# Antibody mutations at the surface of a MurT domain

The starting design is an antibody Fv set against a MurT C-terminal domain-containing protein from Dysosmobacter sp., annotated as a subunit of lipid II isoglutaminyl synthase. All structures and outcomes here come from computation, and no affinity has been measured.

Target sequence: MDEGILRIGDALTVHLAFRSIYNVYNILAACAVCHECGVPGAEIAKTIDNYILKNGRMVRFLLGAHHGMLLTSKHENSIAYDTNLRYVRATEDPCTVVVIVDAVSRKYYTSETSWLWDIDFDLLNCEQVGRVFLCGQYASDLAVRLSFTDVPGEKIELHPDIAEACETLKGGGAEDVYVLTCFSDRDKLLAHVEKEAV

Starting design: VH: EVQLVESGGGLVKPGGSLKLSCAASGFSFSFKRFSWVRQTPEKRLEWVAMIHKLDEWIYYPDSVKGRFTISRDNAKNTLYLQMSSLRSEDTAMYYCARIDMREPRLYWGQGTLVTVSS VL: DIQMTQSPASQSASLGESVTITCLASQTVGNSFAWYQQKPGKSPQLLIYAANKLKDGVPSRFSGSGSGTKFSFKISSLQAEDFVSYYCQQLGGFSITFGGGTKLEIK

Computed backbone of the complex, before any changes:
């Protein structure tokens, strides 16, 4: 699986935003069955892309001179985060990545942040990612997690206060900004950004 | 090597329409930003359209907004500029440009001449 | 829109002299800023990117400086081929703005 894109032979390419390894296998099986039954690969890919768009997982915004894309996961889902990281990695333009973990609603789990260790944050180790902002109440947990990756430490900035992180970004630069959040945290970022160019 | 080859320029009467094409090669087209930039007879350089990667943001200056439309066909590696309601002040050499934010800089084509006159 | 005010519009100079061209931006553009040379009949050619970085293969007599709103471009020890036109450019996320140009003429 490359760049958040799932390839099935030469004829079928789909985008994935699903949360678990089971979802990937289920999609592969469904695509294979549809393909064997004669459904065109382009039609299959369009249907999956439409599902991703209708779930509101990608939100465009403007922050100062930055074009922003907020890439949300419905909940703490390592597959969804990996998919979003691969989307970022597919771009060539310089970018800043912002990872927000502010609220966790996990009374059913023994650790509020253990799921961070299932995310492939090494995907951020690429030339176009110039800075990584770690934000929210669990920003320090994110910093510990990233310390076990090959992401250069000089690219990593700790900004627990989301409003302060936004003001820092407004202060300079025009690189693309990608924000990775759970759905519950997305409005905390969107409160500080614009939807349209001024 | 980045190559951009414009076509579709020519003579057109005021109020007319013209569609410019830009064939791109030597790089991956789908994840790039593009612009059309014109040079007037007075040698002034002006952008007239910009398209962000994946067609999510498109921008125009006020002088052409509503009259010009930038678009792209990723399958054909081709950028377009649809011009309508053309005016004499639109007379210029039109350049296709790839925007590279890494340096940053523009990569320029050779240009195609558009002349708007009665 | 960001306005770029480039000065002077023309400059006469002799071989071996130094010249400085300036651009003022109506608002801060950081270092997303470039200088181009344009020879007659050709498209503009990059000389300096990121305000002060020389493109590979460009002679060291060319230099750039500045940040924010004020940018300078200098040619030390003018050569015959340098008497052409020069443009500054900001490259933003919402627009691309050029200076009005400077034509350098031999005295």
């Amino acid at each position: 699986m490359d760049e958040g894109i799932l390839r099935i032979g030469d004829a079928l390419t789909v985008h994935l935003a699903f949360r678990s390894i089971y979802n990937v296998y289920n999609i592969l099986a469904a695509c294979a069955v549809c393909h064997e039954c004669g459904v065109p690969g382009a039609e299959i890919a369009k249907t999956i892309d439409n599902y991703i768009l209708k779930n509101g997982r990608m939100v465009r915004f403007l922050l100062g001179a930055h074009h922003g894309m907020l890439l949300t996961s419905k909940h703490e889902n390592s597959i969804a985060y990996d998919t979003n990281l691969r989307y970022v990695r597919a771009t060539e333009d310089p970018c800043t990545v912002v990872v927000i973990v502010d609220a966790v609603s996990r009374k059913y789990y023994t650790s509020e942040t253990s799921w961070l260790w299932d995310i492939d944050f090494d995907l951020l180790n690429c030339e176009q990612v110039g800075r990584v902002f770690l934000c929210g109440q669990y920003a320090s947990d994110l910093a510990v997690r990233l310390s076990f990756t090959d992401v250069p430490g000089e690219k990593i900035e700790l900004h627990p206060d989301i409003a302060e992180a936004c003001e820092t970004l407004k202060g300079g630069g025009a690189e693309d900004v990608y924000v990775l959040t759970c759905f519950s945290d997305r409005d905390k970022l969107l409160a500080h950004v614009e939807k349209e160019a001024v | 090597e980045v190559q951009l080859v414009e076509s579709g320029g020519g003579l057109v009467k005021p109020g007319g329409s013209l569609k410019l094409s830009c064939a791109a090669s030597g790089f991956s087209f789908s994840f790039k930003r593009f612009s059309w930039v014109r040079q007037t007879p007075e040698k002034r350089l002006e952008w007239v359209a910009m398209i962000h990667k994946l067609d999510e943001w498109i921008y125009y200056p006020d002088s052409v907004k509503g009259r010009f439309t930038i678009s792209r066909d990723n399958a054909k590696n081709t950028l377009y500029l649809q011009m309508s309601s053309l005016r004499s002040e639109d007379t210029a050499m039109y350049y296709c440009a790839r925007i590279d934010m890494r340096e940053p800089r523009l990569y320029w084509g050779q240009g195609t001449l558009v002349t708007v006159s009665s | 829109d960001i306005q770029m005010t480039q000065s002077p519009a023309s400059q006469s100079a002799s071989l071996g002299e130094s010249v400085t061209i300036t651009c003022l931006a109506s608002q801060t553009v950081g270092n997303s800023f470039a200088w181009y040379q344009q020879k007659p009949g050709k498209s503009p050619q990059l000389l300096i990117y990121a305000a002060n970085k020389l493109k590979d293969g460009v002679p060291s007599r060319f230099s750039g400086s500045g940040s924010g709103t004020k940018f300078s471009f200098k040619i030390s020890s003018l050569q015959a081929e340098d008497f052409v036109s020069y443009y500054c450019q900001q490259l933003g996320g919402f627009s691309i703005t050029f200076g009005g140009g400077t034509k350098l003429e031999i005295k």

Numbering runs sequentially along each chain. Heavy Lys32, Arg33 and Lys53 form salt bridges to an acidic patch made of target Glu92, Asp93 and Asp176. Heavy His52, Trp57 and Tyr59 gather with light Phe94 around target His67, while CDR-H3 rests on target Asp93 and Pro94. This design is the first lead.

## Heavy Met101→Leu + light Phe94→Leu

Can leucine serve in both CDR-H3 and CDR-L3? The design ranks worse. Heavy Met101 lies against target Asp93, and light Phe94 covers target Leu62, Ala65 and His67. The mutant cannot be placed reliably, so neither leucine's contacts are known.

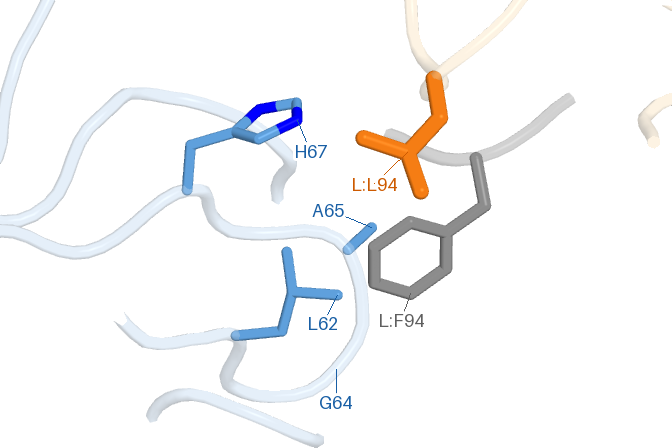
Light Phe94→Leu near target Leu62, Ala65 and His67, with the old side chain gray, the new one orange and target residues blue. Each close-up shows one of several predicted models, with close polar atoms joined by dashes; the description keeps to bonds found in a majority of the models.

## Heavy Trp57→Phe + heavy Tyr59→Asn + light Gly93→Tyr

What follows when two CDR-H2 aromatics shrink and CDR-L3 gains one? Predicted affinity falls. All three original residues touch target His67: Trp57 by packing, Tyr59 by packing and hydrogen bonding, and Gly93 through its backbone. Disturbing this cluster may be the cost, but the new pose is uncertain.

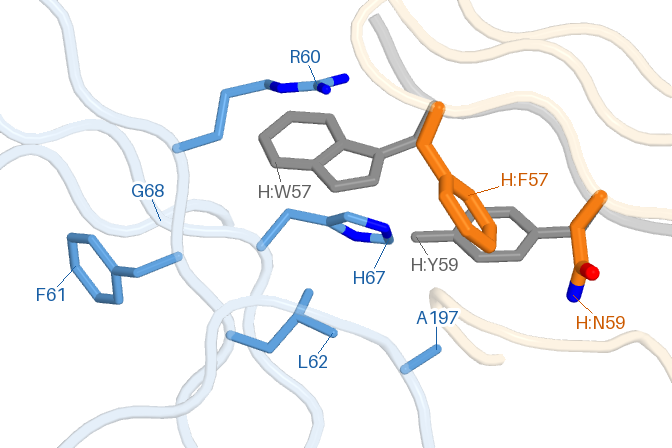
Heavy Trp57→Phe + Tyr59→Asn, overlaid on the earlier pose, near target Arg60, Leu62 and His67.

## Heavy Lys53→Gln + light Gly93→Ser

How do two neutral polar replacements fare? The modelled interaction gets weaker. Glutamine lacks the charge with which heavy Lys53 pairs with target Asp93 and Asp176, and serine restricts a flexible backbone beside target His67. With no dependable pose, either could be responsible.

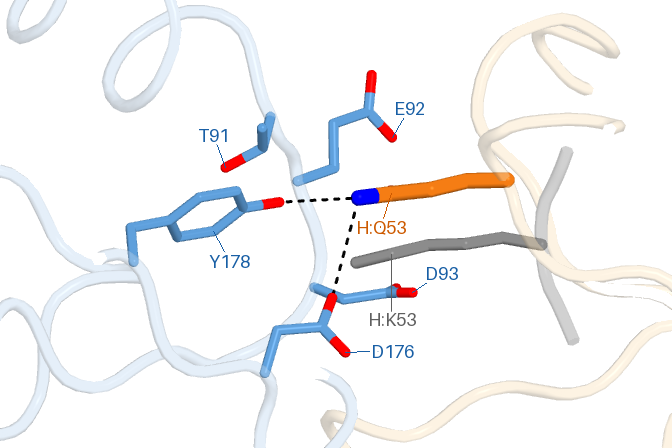
Heavy Lys53→Gln near target Asp93, Asp176 and Tyr178.

## Light Gly93→Asp + light Phe94→Gly

What if CDR-L3 gains an acid and gives up a ring? This is predicted to impair binding. Glycine cannot replace the cover light Phe94 gives target Leu62, Ala65 and His67, and aspartate alters the neighbor that hydrogen-bonds to His67. No clear pose emerges to separate these effects.

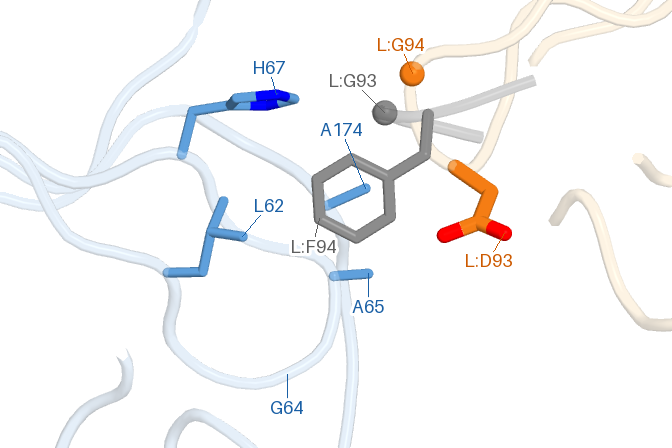
Light Gly93→Asp + Phe94→Gly near target Leu62, Ala65 and His67.

## Heavy Lys32→Gly

Does this CDR-H1 side chain matter? Removing it is predicted to be harmful. Lys32 packs against target Glu92 and forms a salt bridge with it. The mutant's placement is uncertain, but losing that pairing is a plausible cause, as is a looser loop.

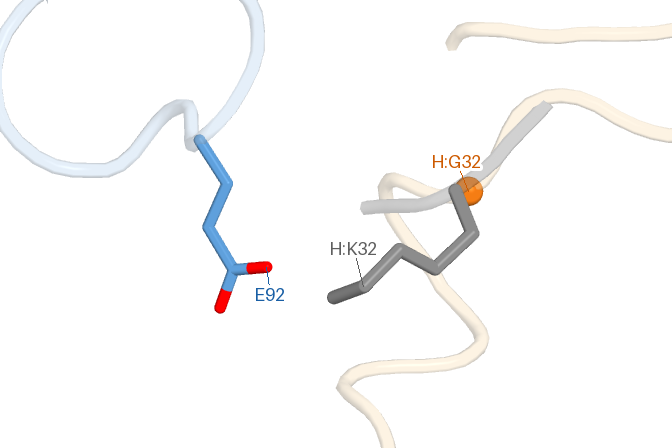
Heavy Lys32→Gly, overlaid on the earlier pose, near target Glu92.

## Heavy Arg102→Lys

Can one basic residue replace another in CDR-H3? Predicted affinity stays about level, and the starting design remains the lead. Lysine, like arginine, leans on target Pro94. The pose shifts, trading heavy Glu56's backbone hydrogen bond to target Arg60 for a salt bridge and shedding some packing on target Thr91 and Asp93.

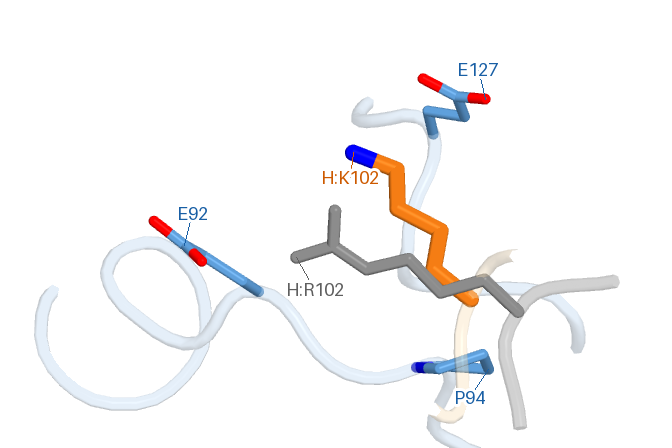
Heavy Arg102→Lys near target Glu92, Pro94 and Glu127.

## Light Gly92→Tyr

What does a large side chain do at this CDR-L3 position? The modelled interaction gets stronger, and this design becomes the current lead. Glycine has no consistent contact, whereas tyrosine packs on target Ala65, Gly173 and Ala174 and hydrogen-bonds to the Gly173 backbone. Such small residues probably leave room for a ring and expose backbone to it. Light Phe94 also picks up target His66.

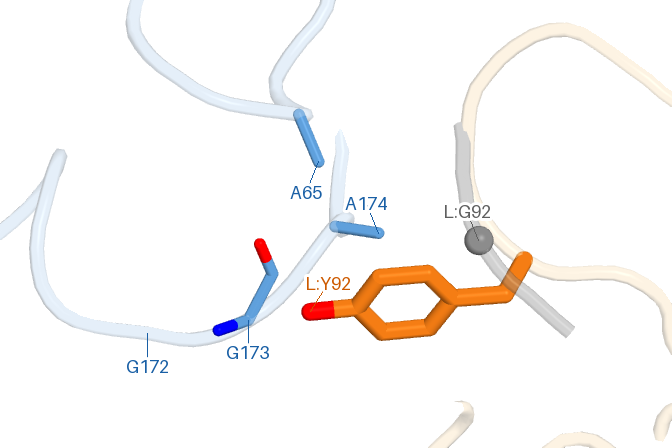
Light Gly92→Tyr near target Ala65, Gly173 and Ala174.

## Heavy Phe31→Leu + light Tyr92→Arg + light Phe94→Leu

How does replacing three aromatics in CDR-H1 and CDR-L3 turn out? The design ranks far worse, with no trustworthy pose. Heavy Phe31 only grazes the target in the current lead, but both light-chain rings pack around target Ala65, making their loss the likelier explanation.

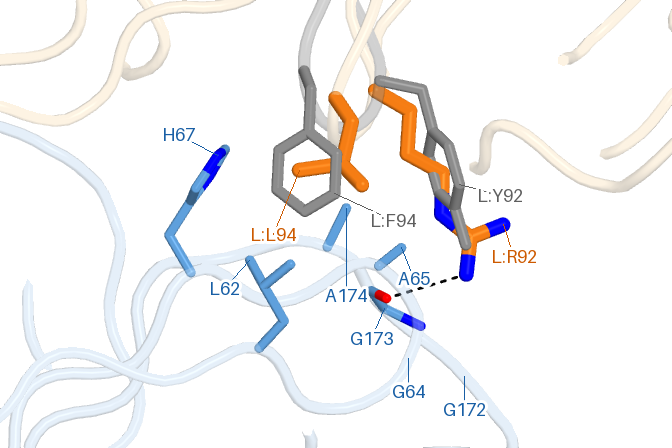
Light Tyr92→Arg + Phe94→Leu near target Ala65, His67 and Gly173.

## Heavy Phe31→Leu + heavy Lys53→His

What about that CDR-H1 leucine with histidine in CDR-H2? Predicted affinity rises, and both mutations are carried forward. Leu31 packs on target Glu92. His53 gives up lysine's salt bridge to target Asp176 and makes only faint contact, but heavy His52 now hydrogen-bonds to Asp176. Either mutation could account for the gain.

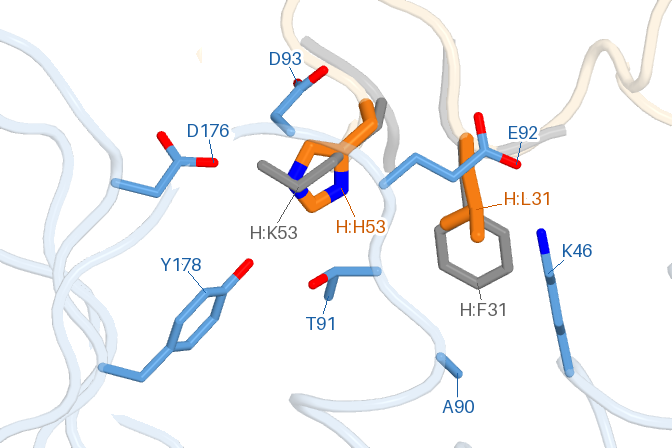
Heavy Phe31→Leu + Lys53→His, with the old binder overlaid on the new pose, near target Glu92, Asp176 and Tyr178.

## Heavy Arg102→Asp

What does reversing this CDR-H3 charge do? It is predicted to impair binding. In the current lead, Arg102 forms a salt bridge with target Glu127 and hydrogen-bonds to the backbone of target Glu92. Aspartate keeps only the packing on target Pro94. Since lysine was tolerated earlier, these acidic surroundings seem to prefer a positive charge.

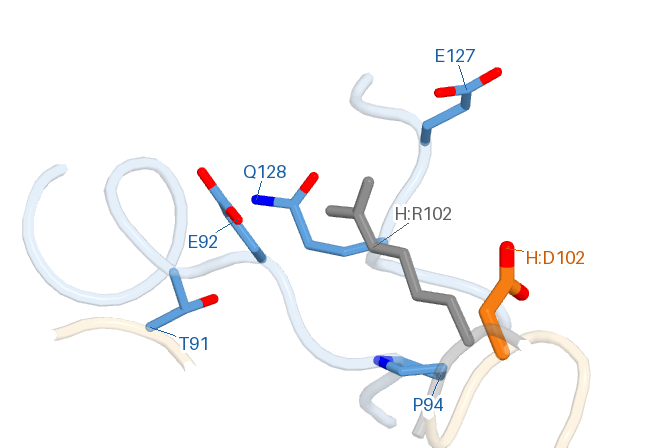
Heavy Arg102→Asp near target Glu92, Pro94 and Glu127.

## Heavy Phe29→Met + heavy Met101→Phe

What if CDR-H1 and CDR-H3 exchange these residue types? The modelled interaction gets much weaker. Position 29 has no lasting target contact either way. Phe101 still packs on target Asp93 and adds a backbone hydrogen bond, but the pose moves. Heavy Asp100 approaches the like-charged Asp93, and heavy His52 loses its bond to target Asp176, which may outweigh the new contacts.

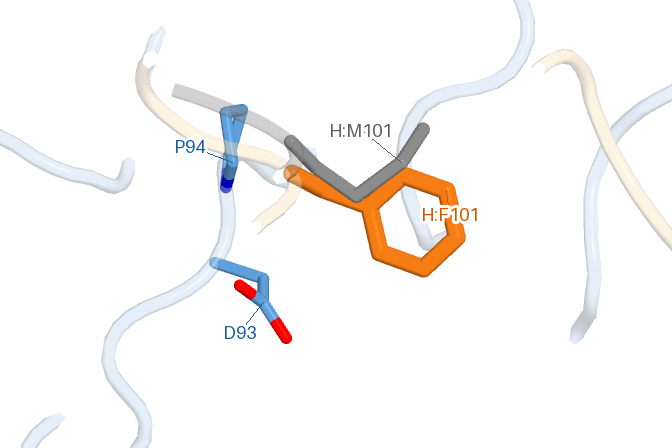
Heavy Met101→Phe near target Asp93 and Pro94.

## Heavy Met101→Leu + light Ser32→Ala + light Phe94→Leu

How do the two leucines fare in this lead, alongside a CDR-L1 alanine? Predicted affinity falls sharply. Heavy Leu101 keeps its contact with target Asp93, and light Ala32, like serine, has no regular partner. Light Leu94 loses target His66. Again the pose shifts, bringing heavy Asp100 near Asp93 and breaking heavy His52's bond to target Asp176.

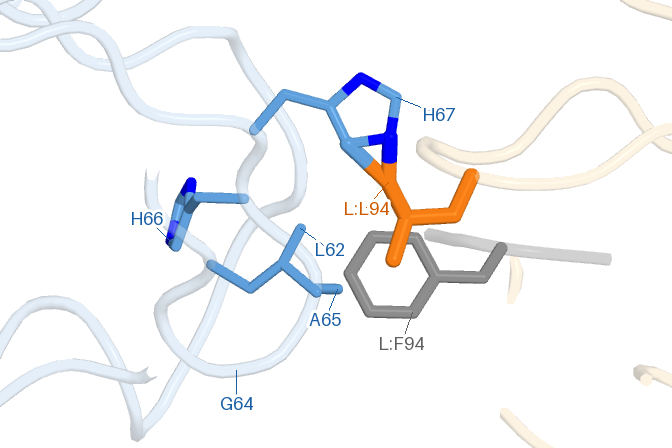
Light Phe94→Leu near target Leu62, His66 and His67.

## Heavy Trp57→Gln

Can glutamine stand in for this CDR-H2 tryptophan? The mutation is predicted to be very harmful, and no reliable pose is found. Trp57 spreads across target Arg60, His67 and Gly68. A narrow polar side chain probably cannot replace that broad, flat surface.

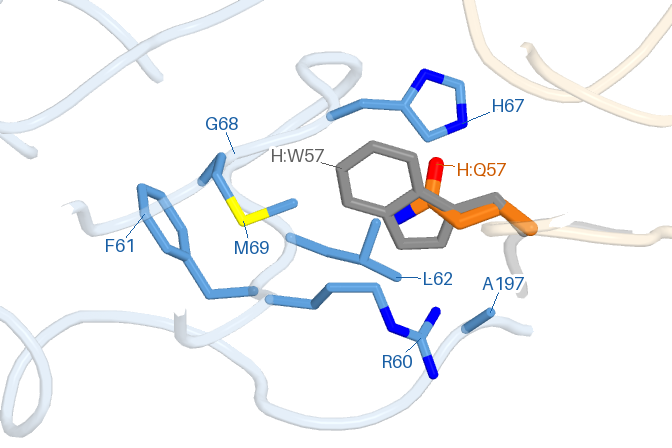
Heavy Trp57→Gln, overlaid on the earlier pose, near target Arg60, His67 and Gly68.

## Heavy Ser28→Thr + heavy His53→Arg

What comes of threonine in CDR-H1 and arginine in CDR-H2? The design ranks better and becomes the current lead. Thr28 merely brushes target Glu92, as serine does. Arg53 hydrogen-bonds to target Tyr87 and Tyr178, so its longer reach is the likelier source of the gain, though it is not tested alone.

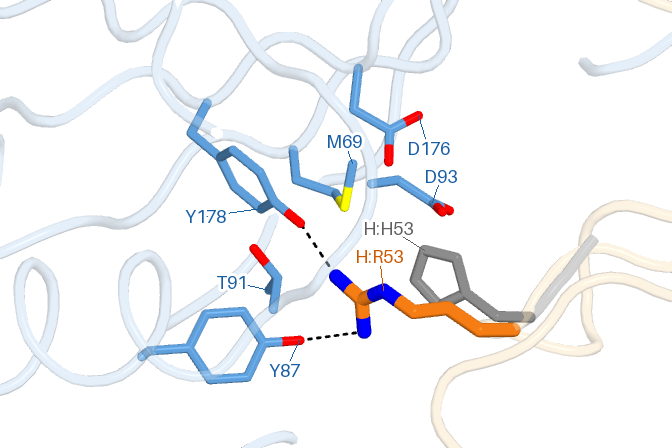
Heavy His53→Arg near target Tyr87, Asp176 and Tyr178.

## Heavy Trp57→Asn + heavy Tyr59→Asp + light Phe94→Leu

Can smaller residues replace these CDR-H2 and CDR-L3 rings? Predicted affinity drops steeply. Heavy Asn57 keeps target Arg60 and His67 but loses Leu62, Gly68 and Met69. Heavy Asp59 still hydrogen-bonds to His67, yet no longer packs on it and sits near the like-charged target Glu196. Light Leu94 loses target His66, and the shifted pose costs heavy His52 its bond to target Asp176.

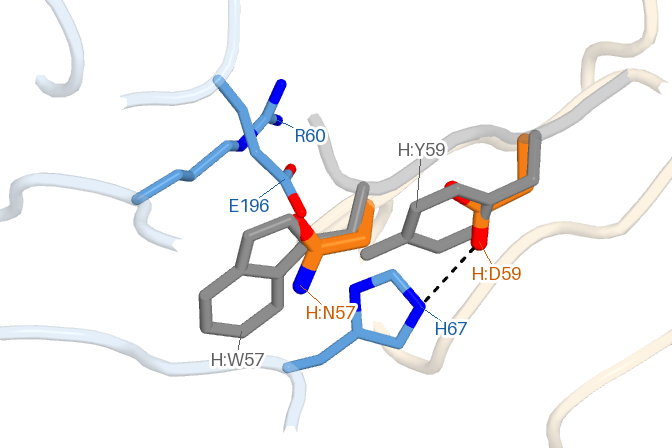
Heavy Trp57→Asn + Tyr59→Asp, with the old binder overlaid on the new pose, near target Arg60, His67 and Glu196.

## Heavy Leu31→Ile + heavy His52→Phe + light Tyr92→Trp

What do similarly shaped replacements do across three loops? The design ranks far worse. All three keep their packing, but heavy Phe52 cannot hydrogen-bond to target Asp176, and light Trp92 loses the bond to the target Gly173 backbone. Heavy Arg53 also lets go of target Tyr87. Shape alone appears insufficient here.

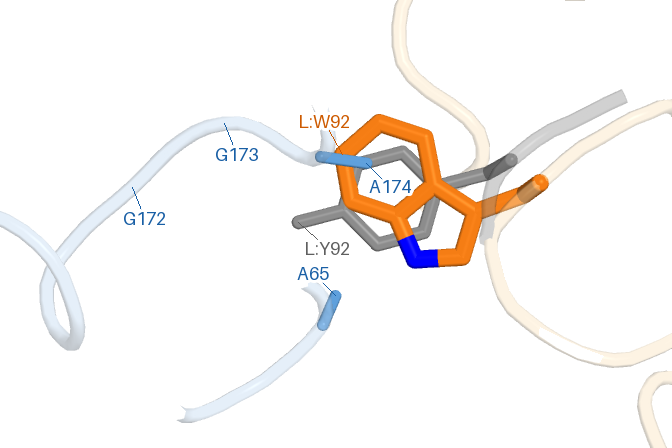
Light Tyr92→Trp near target Ala65, Gly173 and Ala174.

## Heavy Phe34→Leu + heavy Glu56→Phe + heavy Met101→Leu

What happens with a hydrophobic replacement in each heavy-chain CDR? The combination is predicted to improve binding, and all three are kept. Position 34 stays off the target, Phe56 packs on target Arg60 as glutamate does, and Leu101 retains target Asp93 and Pro94. Elsewhere, heavy Thr28 and Lys32 gain contacts with target Glu92, and Lys32 takes over the Asp93 salt bridge from heavy Arg33. These contacts do not reveal which mutation helps.

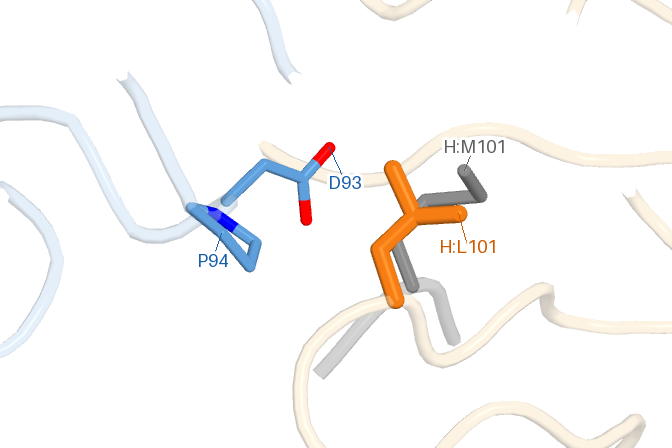
Heavy Met101→Leu near target Asp93 and Pro94.

## What the predictions favor

The best design carries heavy Ser28→Thr + Phe31→Leu + Phe34→Leu + Lys53→Arg + Glu56→Phe + Met101→Leu, together with light Gly92→Tyr. It ranks far better than the start, and its interface is modelled with confidence.

Final design: VH: EVQLVESGGGLVKPGGSLKLSCAASGFTFSLKRLSWVRQTPEKRLEWVAMIHRLDFWIYYPDSVKGRFTISRDNAKNTLYLQMSSLRSEDTAMYYCARIDLREPRLYWGQGTLVTVSS VL: DIQMTQSPASQSASLGESVTITCLASQTVGNSFAWYQQKPGKSPQLLIYAANKLKDGVPSRFSGSGSGTKFSFKISSLQAEDFVSYYCQQLYGFSITFGGGTKLEIK

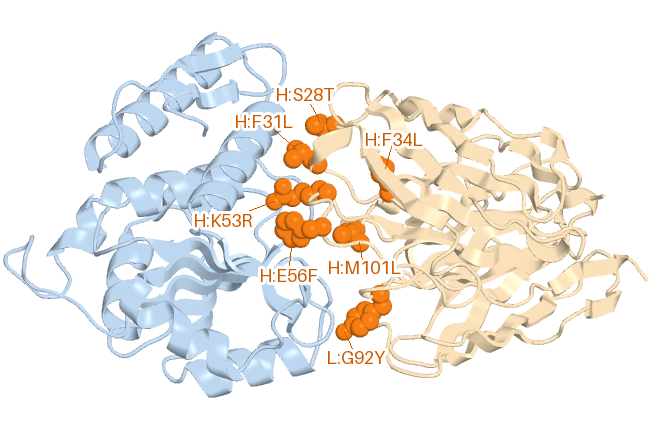
The final complex, with the target pale blue, the binder pale orange and side chains that differ from the start as orange spheres.

Around target His67, the predictions favor aromatic cover from heavy Trp57, heavy Tyr59 and light Phe94. Trp57 has the most direct support. Every design replacing light Phe94 ranks worse, although each carries other mutations.

The target's acidic residues favor basic partners: heavy Lys32 for Glu92 and Asp93, Arg33 for Asp176, and Arg102 for Glu127. Heavy Arg53 reaches target Asp49 while bonding to Tyr87 and Tyr178. Rings that also hydrogen-bond suit two sites, heavy His52 at target Asp176 and light Tyr92 at the target Gly173 backbone. Leucine is accommodated at heavy 31 and 101.

The predictions argue against shrinking the aromatic cluster, removing heavy Lys32, bringing acids near target Asp93, Glu127 or Glu196, and keeping a ring while discarding its hydrogen bond.